User: The target is the N-acetyltransferase GCN5 from Streptomyces.

Target sequence: MIIEPRTVAPGVVLRLATLDDAAGLARAYSENRDHLRPWEPHRAPEFFTAEGQTARLGELTALRREGRMVPWVLDDEREGIVGIVNLSNIVRGAFQSGSLGYWVAARRAGRGLATAAVTAVCRAAADDLGMHRVEAGTVIANAASQRVLEKCGFERFGTARNYLHIDGAWRDHYLFQRILHDREPR

Starting binder: MRLRYKIEGKKMYFEDENGKRVPPEEYEKYYKKLPPEYVEVFRILSPKSPKFYPLLELFLKQEGYLL

Predicted structure:
Amino acid sequence: MIIEPRTVAPGVVLRLATLDDAAGLARAYSENRDHLRPWEPHRAPEFFTAEGQTARLGELTALRREGRMVPWVLDDEREGIVGIVNLSNIVRGAFQSGSLGYWVAARRAGRGLATAAVTAVCRAAADDLGMHRVEAGTVIANAASQRVLEKCGFERFGTARNYLHIDGAWRDHYLFQRILHDREPR
Amino acid sequence: MRLRYKIEGKKMYFEDENGKRVPPEEYEKYYKKLPPEYVEVFRILSPKSPKFYPLLELFLKQEGYLL
């Protein structure tokens, strides 16, 4: 299965993550730590190092080879990595669904990059991966993420109380989904 | 090759088919047989990393090398 790089904004390419991205990811997460803290689970200090990202990319590679995960980076020609999009927990059979997670760098927030990236991943999920459905959860207070998902054709279908531990507490989330196609499962 | 993953307290290690502990200096001859992208992880990752043994177990299991 081949997933091709795609330009999603001037000078920004959405492409699969590789082990060569370890240092860039460590830097991008470190530079955006305060921006992400209200919305992302706690990360141990190793997460913010090149060695820690190498280990993580190894785990993601194993999951991708099993068809359970697809990790993307947003690669800016001048700034390097400015965001990520992941499809995770991919399950086939009657479910044909996966979970979307994403972020863009604080300096790029509010400029349409996240919407373009999520739109491109949903297209890849339908066309390249044959998935029926993508779901996503967002902390209730994260209006920006909710707006991105709505612009990308997701519909809210539920509220999950105490869904994830983020920034010192169990946080309520809105749950969203997008149905990509109605073809029968293979 | 077939290895058994062991955990004793906080210590992780592998045993060969005869139940003998694999010495730290011998892990390369096992992981070098994995797909190249997995081998690359262990060129970078320190054996002292808490992720070294769990990742090696994961890759060996995926490739059918665990007992």

Expert: Every structure and binding outcome here is a computed prediction, with no affinity measurement behind it.

User: The first step is E63D. In the binder's third helix, E63 forms a salt bridge with target R65. What does shortening it do?

Expert: The substitution is predicted to be deleterious, and the model no longer places the binder reliably. Aspartate keeps the negative charge but is one methylene shorter, so it may struggle to reach the arginine. The starting design remains the parent.

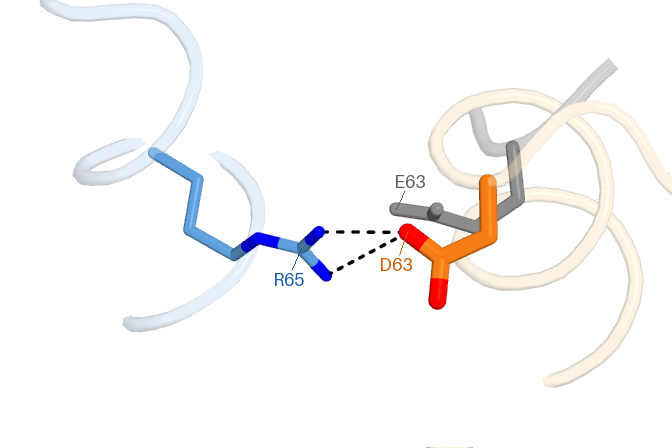
E63D beside target R65, with the old side chain in gray, the new one in orange and target residues in blue. Dashes in these pictures mark polar contacts in a single prediction; the text follows the consensus of the predictions, so the two can differ.

User: Next door is Q62N. Binder Q62 lies against target A62 and E66, hydrogen bonding to the backbone of A62 and to E66.

Expert: Predicted affinity falls, and the binding geometry becomes uncertain. Asparagine offers the same amide on a shorter stem, which probably cannot span the distance to both partners. The parent keeps Q62.

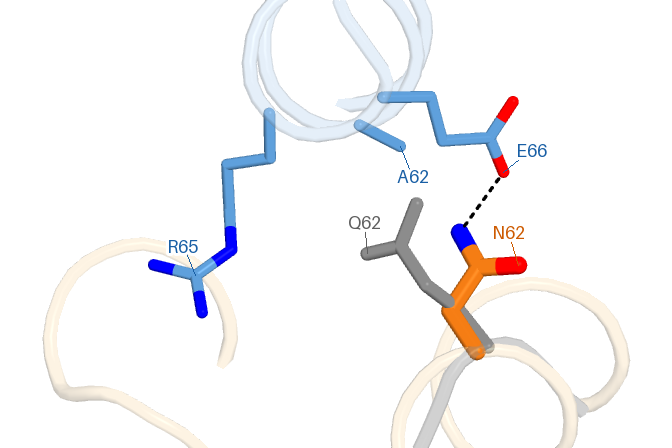
Q62N with target A62, R65 and E66.

User: What about I44N? Binder I44, in the second helix, rests against target T54.

Expert: This variant is predicted to bind far more weakly, with no dependable placement on the target. A short polar side chain probably offers too little hydrocarbon to cover the threonine, and asparagine is also a poor helix former. It is not carried forward.

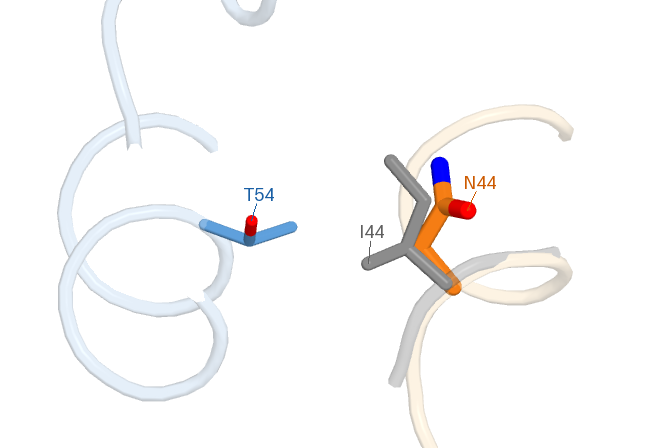
I44N laid onto the parent's pose, next to target T54.

User: S49R is in the loop between the binder's second and third helices, where the serine only grazes target E51.

Expert: Computed binding goes down sharply, and no convincing complex emerges. An arginine near a glutamate might promise a salt bridge, but its bulk may not fit here, or the loop may need serine to hold its shape. S49 stays.

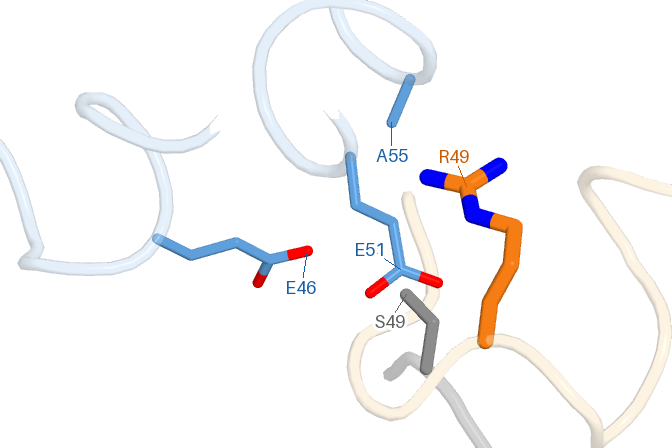
S49R among target E46, E51 and A55.

User: Now K51N. Binder K51, in the third helix, leans on target A55 and makes a salt bridge with target E59.

Expert: The change is predicted to be neutral. N51 still touches A55 and trades the salt bridge for a hydrogen bond to target E46. Elsewhere, binder E37 gains a salt bridge with target R64, while binder S46 loses its backbone hydrogen bond to target E51. Gains and losses seem to cancel, suggesting that the lysine's charge is replaceable. The parent is unchanged.

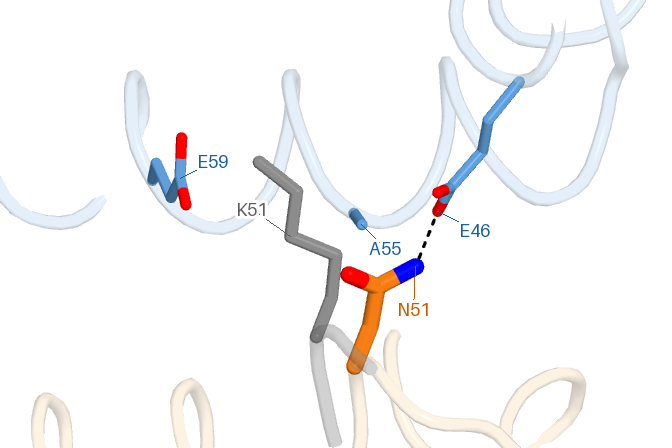
K51N with target E46, A55 and E59.

User: One helical turn along comes L55F. Binder L55 sits against target A55 and E59.

Expert: Predicted affinity decreases greatly, and the binder's position is left in doubt. Leucine appears to fit closely against the target helix, where a larger, rigid ring could hold the two surfaces apart. The leucine is retained.

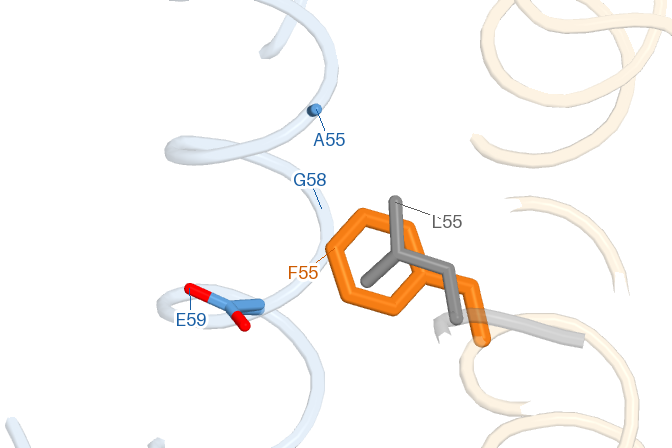
L55F facing target A55, G58 and E59.

User: How does S46N fare? This binder loop residue has a backbone hydrogen bond to target E51.

Expert: Computed binding stays about level. N46 makes the same bond, and a contact made through the backbone plausibly depends little on which of these small polar side chains is attached. With no clear gain, the parent keeps S46.

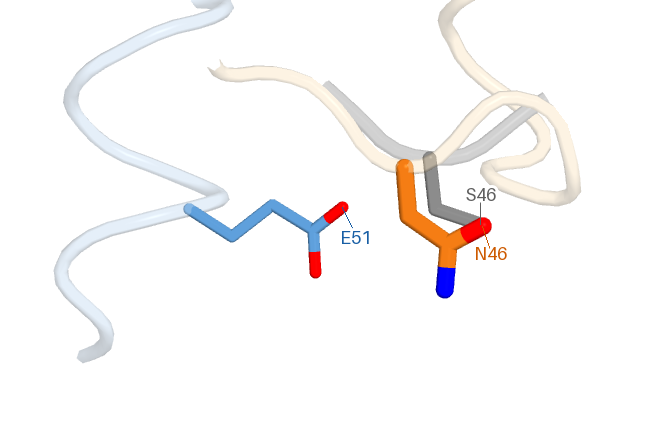
S46N near target E51.

User: Then L45E. In the binder's second helix, L45 nestles against target E51 and A55.

Expert: It is predicted to be strongly deleterious, leaving no trustworthy binding arrangement. The likely cost is twofold: nonpolar packing is given up, and a negative charge arrives beside the target's own E51. The substitution is dropped.

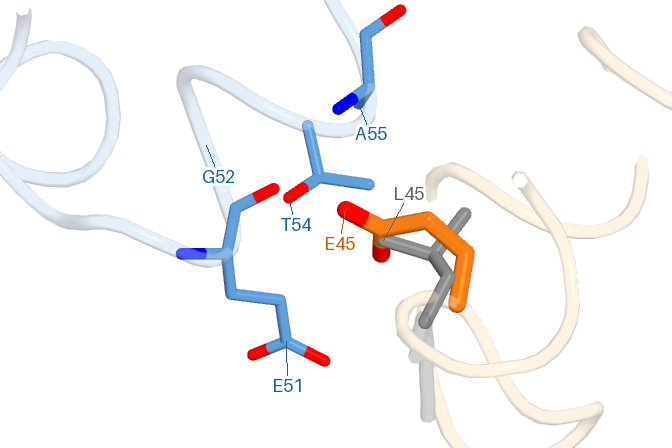
L45E laid onto the parent's pose, with target E51, G52, T54 and A55.

User: Back to binder position 51 with K51I. The parent's lysine still touches target A55 and pairs with target E59.

Expert: Predicted affinity falls steeply, and the model cannot settle on how the two proteins meet. Losing the salt bridge is unlikely to be the whole reason, since asparagine loses it too. Isoleucine branches right next to the backbone, which may suit this spot poorly, and it cannot supply a replacement hydrogen bond. The parent stays as it is.

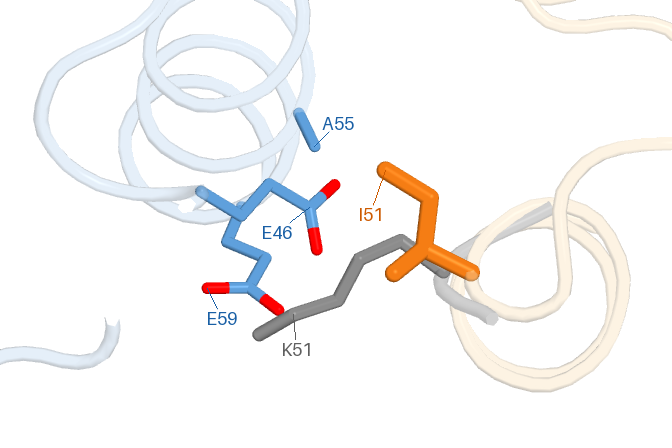
K51I laid onto the parent's pose, near target E46, A55 and E59.

User: And K51F, replacing that same lysine and its contacts with target A55 and E59?

Expert: This one is predicted to bind more tightly. The ring spreads across target E46, E51, G52 and A55. Binder S49 now hydrogen bonds to target E51, binder L45 reaches target T54, and binder E37 pairs with target R64. Binder E40 loses touch with target L19, and the backbone bond from binder S46 disappears.

Glycine and alanine leave a shallow patch that a flat ring can plausibly cover well enough to repay the lost salt bridge. Given the isoleucine result, shape seems to matter more than hydrophobicity alone. The K51F design becomes the parent.

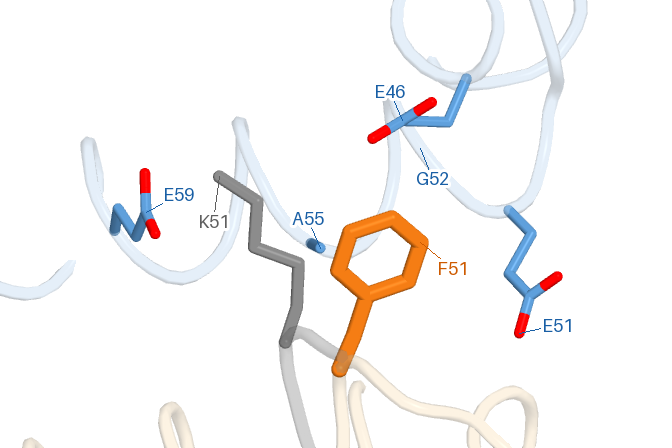
K51F with target E46, E51, G52, A55 and E59.

User: V22I changes a binder loop residue that has no persistent contact with the target. What happens?

Expert: Computed binding goes down a long way, and the docking becomes unreliable. The interface contacts do not explain this, though the extra methyl group might disturb the binder's own packing. V22 stays.

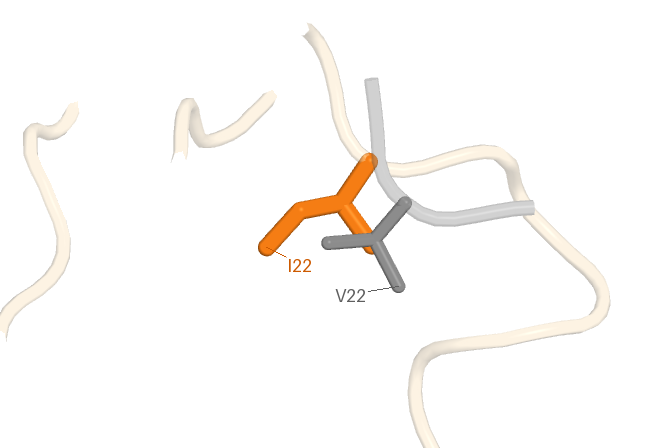
V22I, with no target residue close enough to be drawn.

User: Next is L45M. In the current parent, binder L45 touches target E51, T54 and A55.

Expert: The variant is predicted to bind much more weakly, without a well-defined position on the target. Methionine is nonpolar and similar in size, but it is unbranched and more flexible. Since glutamate also does badly here, the site probably depends on leucine's particular shape as well as its nonpolar character. The parent keeps L45.

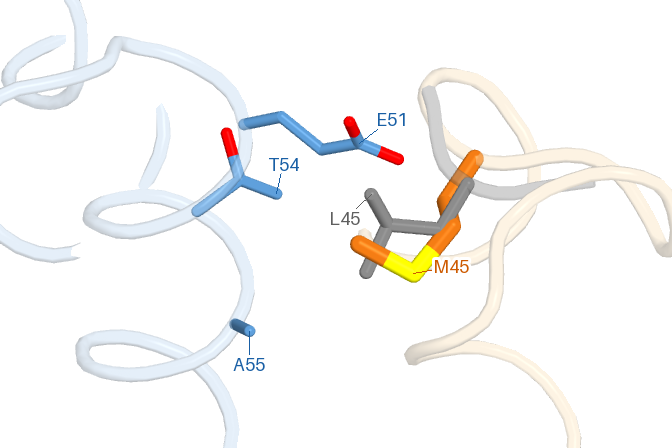
L45M against target E51, T54 and A55.

User: What of P35D? Binder P35, in the loop leading into the second helix, lies against target R65.

Expert: Predicted affinity decreases markedly, and no bound arrangement can be trusted. Aspartate could in principle pair with the arginine, but proline provides a nonpolar surface and restrains the backbone. Either may be worth more than an added charge, and P35 is kept.

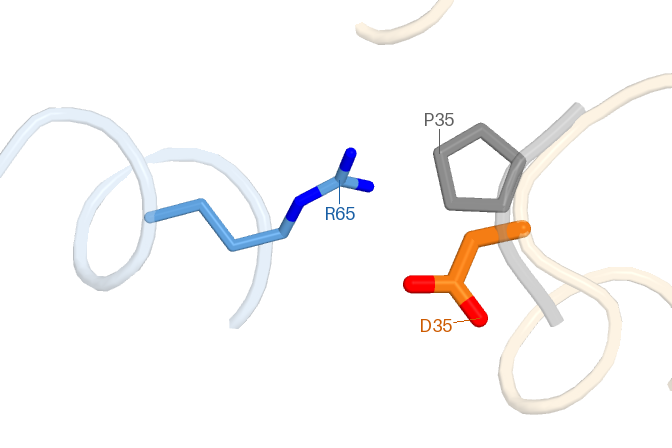
P35D beside target R65.

User: F42L is in the binder's second helix, where the phenylalanine makes no lasting contact with the target.

Expert: The substitution is predicted to be beneficial. L42 has no lasting target contact either, but its neighbors change: binder E40 and I44 now touch target L19, and binder V41 touches target G58. Binder E37 loses its bridge to target R64, and binder L45 no longer meets target E51. The effect looks indirect, perhaps because a smaller side chain lets the helix settle differently against the target. The parent is now K51F+F42L.

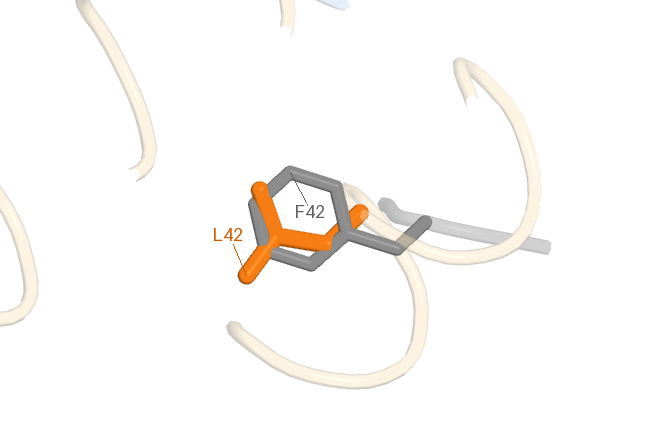
F42L, with no target residue near enough to show.

User: Now I44K. In this parent, binder I44 rests on target L19 and T54.

Expert: Predicted affinity rises. K44 touches the same residues and shows no new salt bridge, so the contacts alone do not explain the gain. Lysine's long hydrocarbon stem can probably take over the packing while its charged tip stays in water, and a positive charge may suit this acidic face. Asparagine, tried on an earlier parent, has neither that stem nor the charge. The parent becomes K51F+F42L+I44K.

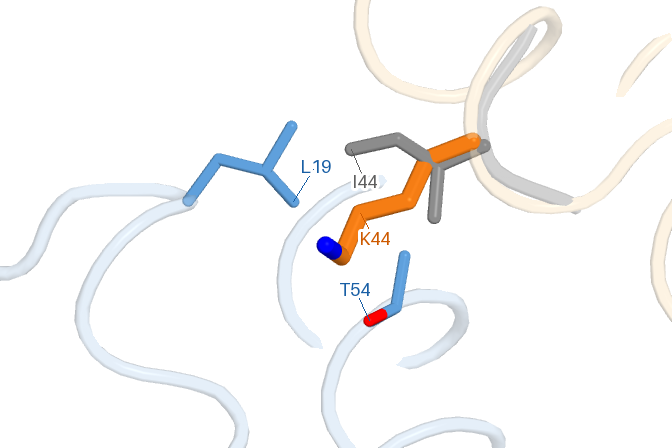
I44K with target L19 and T54.

User: How about E40K? Binder E40, in the second helix, touches target L19 and sits close to the like charge of target D20.

Expert: Predicted affinity is essentially unchanged. K40 keeps the L19 contact and forms a salt bridge with D20. That looks attractive, but a charge pair exposed to water often contributes little, which may be the case here. E40 stays in the parent.

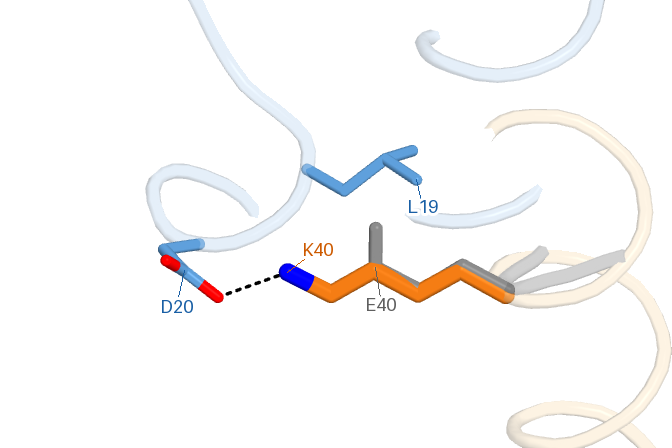
E40K next to target L19 and D20.

User: Which design comes out best overall?

Expert: K51F+F42L+I44K, which is predicted to bind far more tightly than the starting design, with a confidently modelled interface.

Final binder: MRLRYKIEGKKMYFEDENGKRVPPEEYEKYYKKLPPEYVEVLRKLSPKSPFFYPLLELFLKQEGYLL

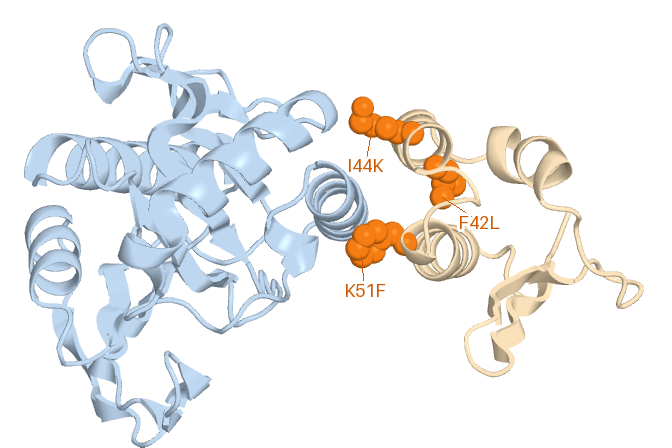
The whole final complex, with the target in pale blue, the binder in pale orange and the side chains that differ from the start as orange spheres.

User: What does this target want from a binder?

Expert: The predictions favor close nonpolar packing along the target helix that runs from E51 to E66. Its small residues, G52, A55, G58 and A62, are covered by binder V41, L45, F51, L55, L58 and F59, with Y38 alongside. Binder position 51 does best with a flat aromatic ring, while 45 and 55 prefer leucine to the replacements tried. Position 44 favors a side chain with enough hydrocarbon to lie on target L19 and T54, and lysine serves best. Behind the interface, leucine is favored over phenylalanine at binder 42.

Around target R65 and E66, the predictions favor keeping the binder's proline at 35 and its longer polar residues, Q62 and E63, although the E63 salt bridge is not among the final design's contacts. Binder E37 also pairs with R65, but is not tested by substitution. Binder position 46 tolerates asparagine, and 40 accepts either charge.

The changes to avoid in the binder are shortening 62 or 63, asparagine at 44, glutamate or methionine at 45, isoleucine at 51, and added bulk at 22, 49 or 55. Charge matching alone is a poor guide: S49R, P35D and E40K each put an opposite charge near a charged target residue, and none raises predicted affinity.